# Designing a minibinder against elongation factor P

The binder covered a patch of β-strands and adjoining loops on elongation factor P from Planctomycetota, a surface mixing aromatic and aliphatic side chains with acidic and polar ones.

Target sequence: MVSATEIKRGTVIKMDGELYLVVDYQHVTPGNWRGMVQAKLKSLKQGSVVQKRFRSTDKLEDVFLEHRTMEYLYKDGENYCFMDTENYEQILLPKEAVEDAIPYMTLNSQAKIAFYEGKAISVELPTSVVLKITETDPGKKGDTVVNVYKPAKLETGLVVKVPLFINSGERIKVDTRTGEFLGRE

Starting binder, 63 residues: GRNFTPEERVEIRAAIREAAAFVASQPNGTDPRMKRVFMELSRRLGRGEITLDELRAQYRAAQ

Folding the sequences together gives this model.
Amino acid sequence: MVSATEIKRGTVIKMDGELYLVVDYQHVTPGNWRGMVQAKLKSLKQGSVVQKRFRSTDKLEDVFLEHRTMEYLYKDGENYCFMDTENYEQILLPKEAVEDAIPYMTLNSQAKIAFYEGKAISVELPTSVVLKITETDPGKKGDTVVNVYKPAKLETGLVVKVPLFINSGERIKVDTRTGEFLGRE
Amino acid sequence: GRNFTPEERVEIRAAIREAAAFVASQPNGTDPRMKRVFMELSRRLGRGEITLDELRAQYRAAQ
């Protein structure tokens, strides 16, 4: 059991017999009220995301998660192969388990995978990653009079808006939670 | 588990990817039975128990 103020991204809670992954949270104080936590919860059964608000005094049933550091080896259709860095066990994870994280991962990159009762349920990424731009327009004068940003395709296939002065081949820092450009490496 | 040097880990990862590419080029690479055969062979390759050549030979023998 944890209080609502103790949840973090990656916490898994059980509600009404179902498991929910905390994908985002915010402490809120509506008017003069204190101790509310607004959370975005991903249903591990259905994959849908719902938003719920908890009082800071609410007790939530958390579950024990085992984490393993694993390397991303290859994609095979709808499955993604990861290898444990300690015992070299290889696991195929379905797209649904990794889809939110894969756009931020290069081959051979490491990530923490969370397991509940031996089943992989989520991939935990650092808050930012560095990725190389493979394709973006050069930002010619007059081409985007009203826009200060342009799309850039990264080595993972992720598309991120970047300032006009950023060129193909540059390595940029990206926020893994919002998908936003954070700066040059 | 076995402790691999950084250089050995690079070679093992490359071998696993090459093995996956080999299987993808096979006419029965999408057959669920052959996918299970490959995964078992790939795990042994990753643990250093067989070579890439041995993996290919054993995969062909199981087709």

Every structure and binding effect described here was computed, not measured. Each mutant was made from the template, meaning the best design so far.

## 1. A20N+F38Y+R43S

The takeaway for A20N+F38Y+R43S was that predicted binding deteriorated sharply. Binder Ala20 and Phe38 had rested against target Tyr74, while binder Arg43 hydrogen-bonded to the backbone of target Gln90. The mutant could not be placed reliably, so a penalty for added polarity around Tyr74 was only an inference.

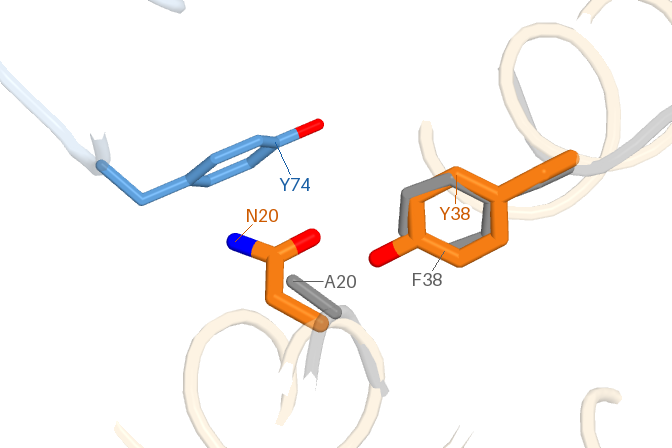
A20N and F38Y overlaid on the template's pose near target Tyr74, with old side chains gray, new ones orange and target residues blue. Here and below, any dashes link polar atoms that lie close in one sampled model; only those that persist from model to model count as bonds in the text.

## 2. R17H+M39S+R47I

For R17H+M39S+R47I, the predicted binding verdict was strongly unfavorable. Binder Arg17 had hydrogen-bonded to target Asn108 and the Leu73 backbone, and binder Met39 had touched target Leu92; binder Arg47 had no lasting contact. No dependable pose emerged, but histidine and serine may have been too short to reach those partners.

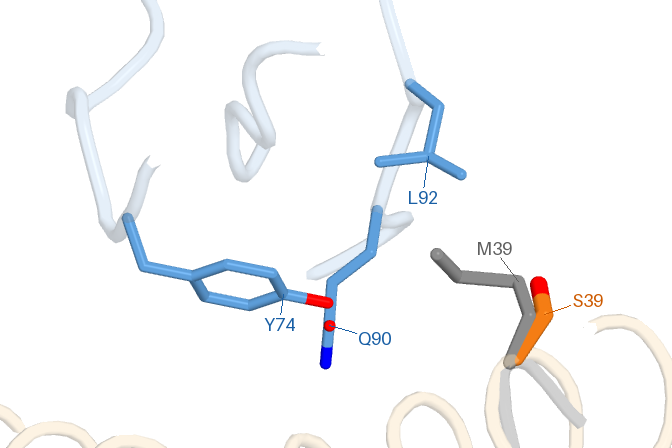
M39S overlaid on the template's pose near target Tyr74, Gln90 and Leu92.

## 3. M39F+S42L

With M39F+S42L, the complex was expected to be much less stable. Binder Met39 had met target Leu92, and binder Ser42 had hydrogen-bonded to target Gln90 through both backbone and side chain. Leucine lacks serine's hydroxyl, a plausible cost, although the binder's position was uncertain and the mutations were not separated.

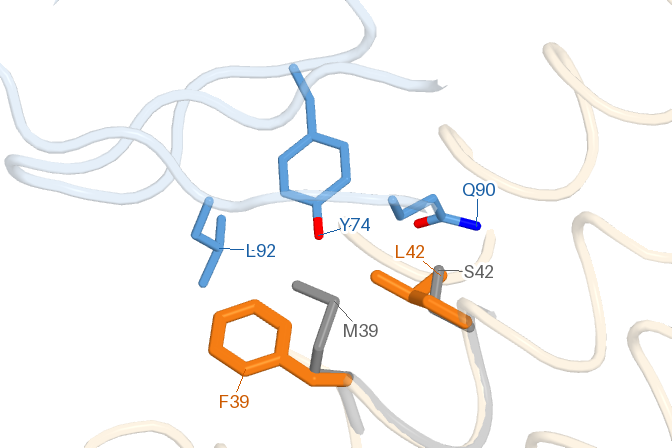
M39F and S42L overlaid on the template's pose near target Tyr74, Gln90 and Leu92.

## 4. F38M+E54D+Q58E

The upshot of F38M+E54D+Q58E was weaker predicted binding. Of these binder positions, only Phe38 had steadily touched the target, at Tyr74; the others lay on helix 3. Flexible methionine may have replaced the aromatic ring poorly, but no reliable pose confirmed this.

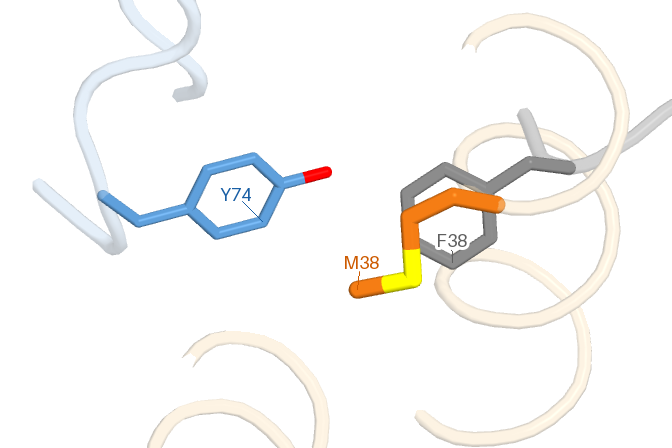
F38M beside target Tyr74.

## 5. R2E+R17L+R43K

On R2E+R17L+R43K, the computed verdict was heavily unfavorable. Binder Arg2 had only grazed target Tyr88, whereas binder Arg17 and Arg43 had hydrogen-bonded to the target backbone. The pose was unresolved, perhaps because leucine's side chain cannot form such bonds and lysine offers less reach than arginine.

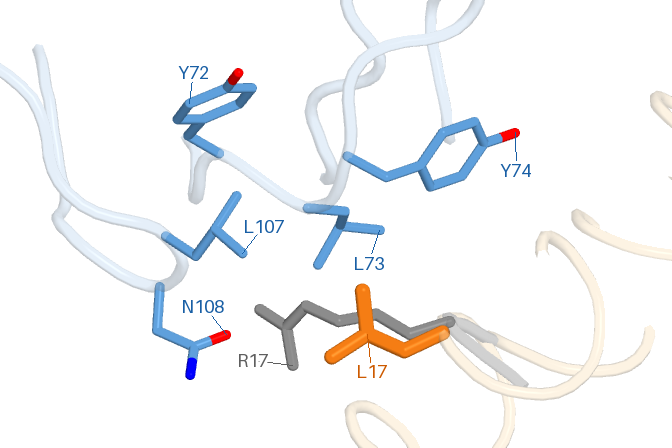
R17L overlaid on the template's pose near target Leu73, Leu107 and Asn108.

## 6. R9Y+R17S+S42Q

Once the binder acquired R9Y+R17S+S42Q, the modelled complex was far less stable. Binder Arg9 had formed a salt bridge with target Glu71 and a hydrogen bond to target Tyr88. With binder Arg17 and Ser42 also replaced, polar links from both contacting helices were probably disturbed, and no clear pose remained.

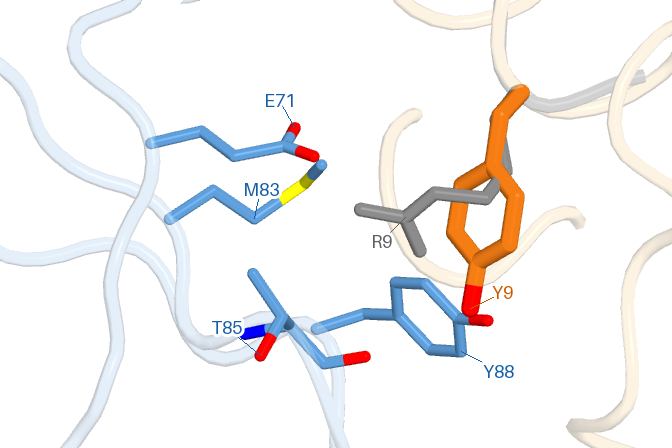
R9Y overlaid on the template's pose near target Glu71 and Tyr88.

## 7. R13H+A20Q+R43H

The takeaway for R13H+A20Q+R43H was a steep fall in predicted binding. Binder Arg13 had paired with target Glu71, leaned on Leu73 and hydrogen-bonded to Asn108. Shorter, mostly neutral histidine seemed a poor substitute there or at binder Arg43, and glutamine may have crowded target Tyr74. The placement was uncertain.

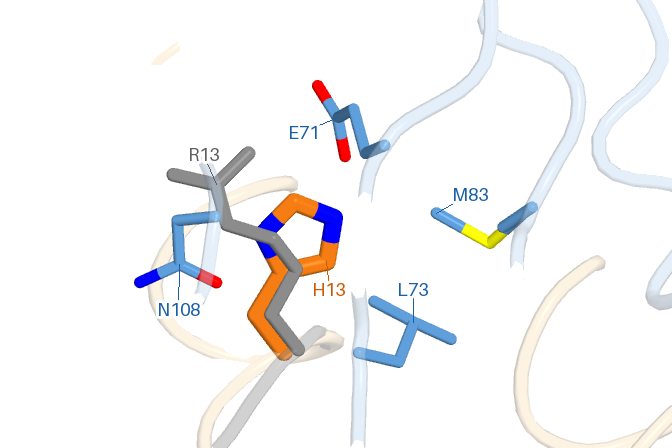
R13H overlaid on the template's pose near target Glu71, Leu73 and Asn108.

## 8. R13Q+A20L+R43V

For R13Q+A20L+R43V, the binding prediction was strongly unfavorable. Glutamine could not keep the salt bridge to target Glu71, nor valine the side-chain bond to the target's Gln90 backbone. Leucine added bulk where alanine had met target Tyr74. Without a trustworthy pose, these remained candidate explanations.

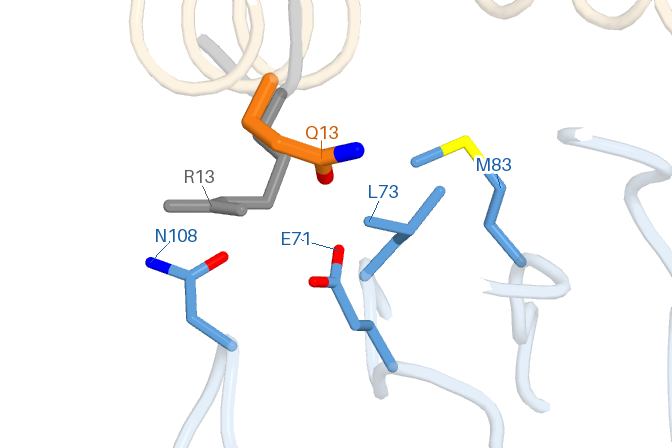
R13Q overlaid on the template's pose near target Glu71, Leu73 and Asn108.

## 9. F4M+R9Y+F38I

Given F4M+R9Y+F38I, the complex was predicted to be less stable. The binder lost the rings of Phe4 and Phe38, which had met target Tyr88 and Tyr74 respectively, and Arg9's charge opposite target Glu71. Any of these could have mattered, and the new contacts could not be established.

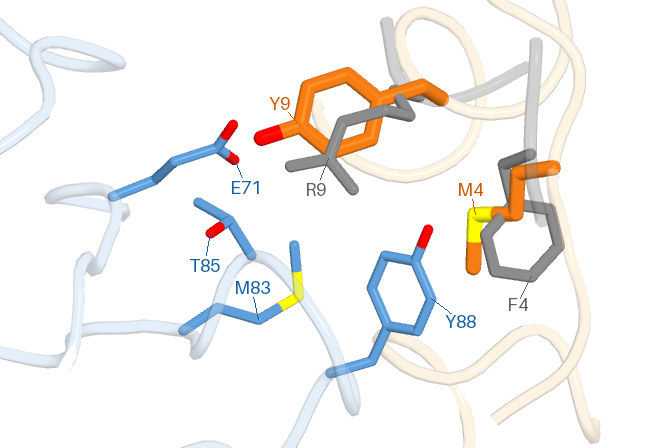
R9Y and F4M overlaid on the template's pose near target Glu71 and Tyr88.

## 10. R9I+A20M+K35A

The result for R9I+A20M+K35A was that computed binding deteriorated. Binder Lys35 had only brushed target Asp76, so likelier causes were the loss of Arg9's salt bridge or methionine's bulk beside target Tyr74. No convincing pose emerged, and the starting design remained the template.

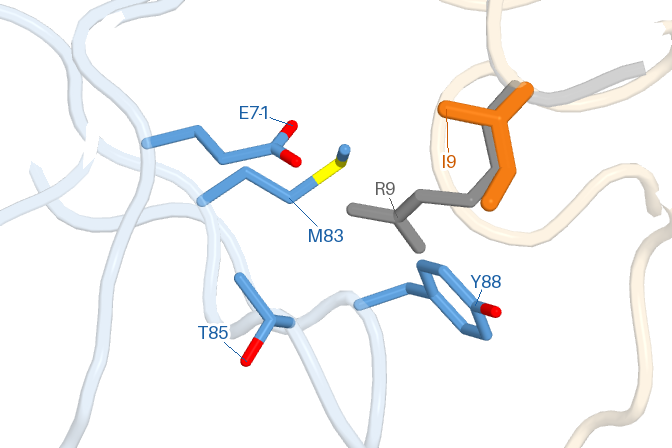
R9I overlaid on the template's pose near target Glu71 and Tyr88.

## 11. V23W+G29R+M39F

On V23W+G29R+M39F, the predicted binding verdict was favorable. Binder Val23 had made no lasting contact, but Trp23 lay against target Tyr74 and Asp76. Binder Phe39 kept methionine's contact with target Leu92 and added Cys81, Gln90 and Ile91. Binder loop position 29 stayed unengaged. The rings probably covered the strands more fully, though no mutation was tested alone.

The binder also shifted. Its Ile12 and Arg13 reached target Tyr88, its Ile16 traded target Tyr74 for Met83, and its Arg13 and Arg17 let go of target Leu73. This mutant became the template.

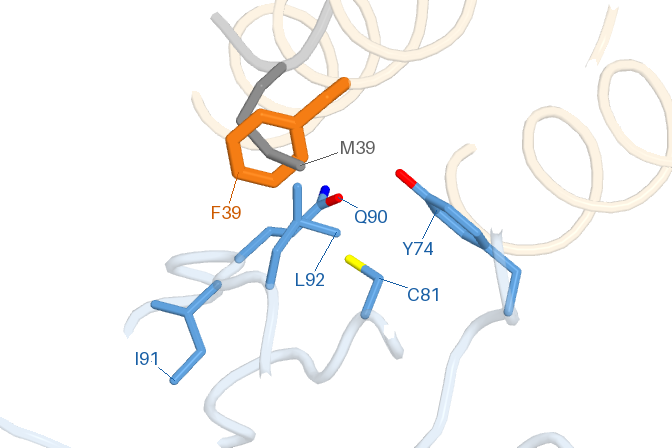
M39F among target Cys81, Gln90, Ile91 and Leu92.

## 12. F4E+R13L+S42L

With F4E+R13L+S42L, the complex was expected to be far less stable. Binder Phe4 no longer had a steady partner, which pointed toward the leucines: they removed the charge facing target Glu71 and the hydroxyl bonded to target Gln90. The mutant could not be positioned with confidence.

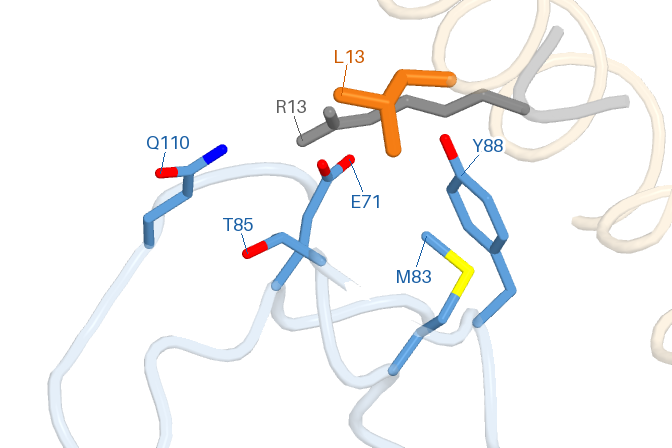
R13L near target Glu71, Met83 and Tyr88.

## 13. I12A+R17Q+K35E

The takeaway for I12A+R17Q+K35E was much weaker predicted binding. Binder Ala12 lost isoleucine's contact with target Tyr88. Binder Arg17 had paired with target Glu71 in this template; Gln17 instead hydrogen-bonded to target Asn108 and the Leu73 backbone. Binder Lys35 had bonded to the backbone of target Asp76, whereas Glu35, possibly repelled by that aspartate, merely grazed target Asn79. The pose shifted, and binder Phe39 lost target Cys81. The new hydrogen bonds apparently did not repay these losses.

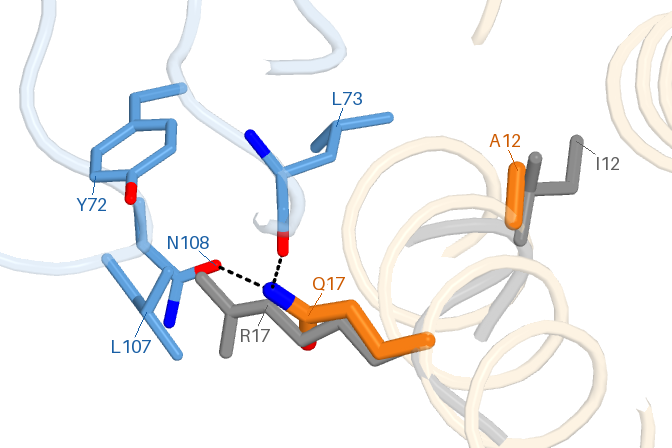
R17Q and I12A, with the old binder overlaid on the new pose, and target Leu73, Leu107 and Asn108.

## 14. I16R+W23F+S42M

For I16R+W23F+S42M, the computed verdict was strongly unfavorable. Binder Ile16 had nestled against target Leu73 and Met83, a nonpolar setting probably ill suited to arginine. Phenylalanine offered target Tyr74 and Asp76 a smaller ring, and methionine offered target Gln90 no hydroxyl. The resulting pose was indeterminate.

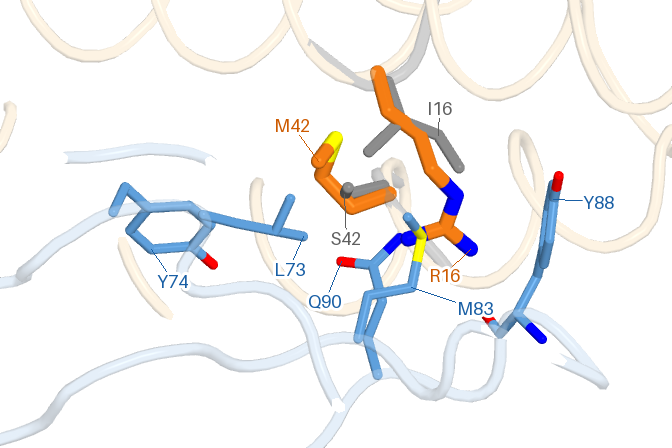
I16R and S42M overlaid on the template's pose near target Leu73, Met83 and Gln90.

## 15. A24L+K35Q

Once the binder acquired A24L+K35Q, the modelled complex was far more stable. Binder Ala24 had lacked a steady partner, but Leu24 reached target Tyr74. Binder Gln35 stayed against target Asp76 without lysine's backbone hydrogen bond, while binder Trp23 gained a hydrogen bond to that aspartate. Fuller burial of Tyr74 and the new bond plausibly helped, although neither mutation could be credited alone. Both were kept.

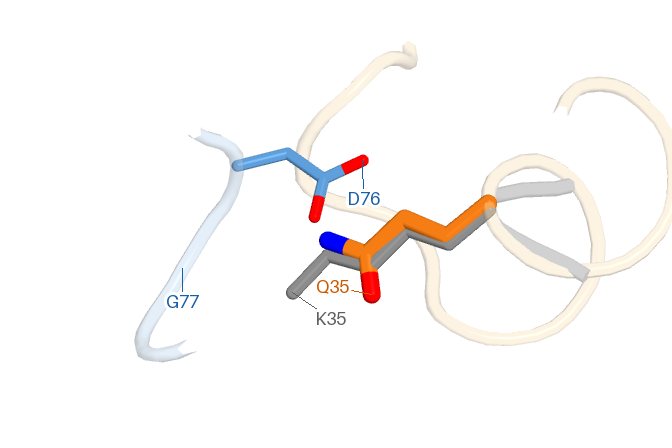
K35Q beside target Asp76 and Gly77.

## What the target wants from a binder

The best design carried V23W+A24L+G29R+K35Q+M39F. It was predicted to bind far better than the start, with a confidently modelled interface.

Final sequence: GRNFTPEERVEIRAAIREAAAFWLSQPNRTDPRMQRVFFELSRRLGRGEITLDELRAQYRAAQ

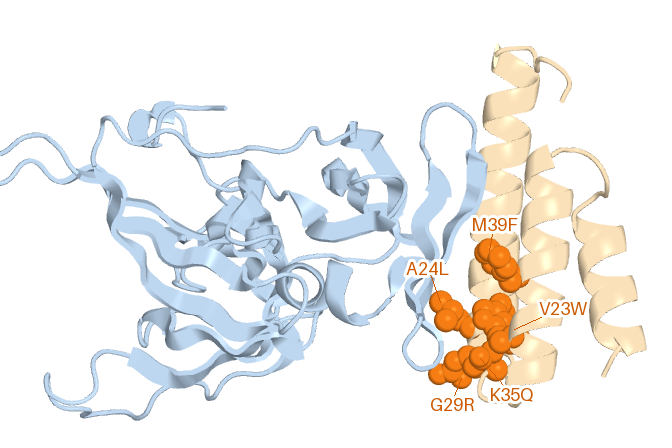
The final complex, with the target pale blue, the binder pale orange and side chains that differ from the start as orange spheres.

The predictions favored large nonpolar side chains over the strands: binder Trp23, Leu24 and Phe38 around target Tyr74, binder Phe39 against target Cys81 and Gln90 through Leu92, and binder Ile16 against target Leu73 and Met83. They also favored matched polar partners: binder Arg13 and Arg17 for target Glu71, Arg9 for the target's Glu86 backbone and Tyr88, Ser42 for target Gln90, and neutral Gln35 beside target Asp76.

Because mutations always came in groups, the warnings were tentative. The predictions disfavored mutants that replaced those arginines or Phe38, enlarged binder Ala20 or Ser42, or gave the binder a positive charge at position 16 or a negative one at 35.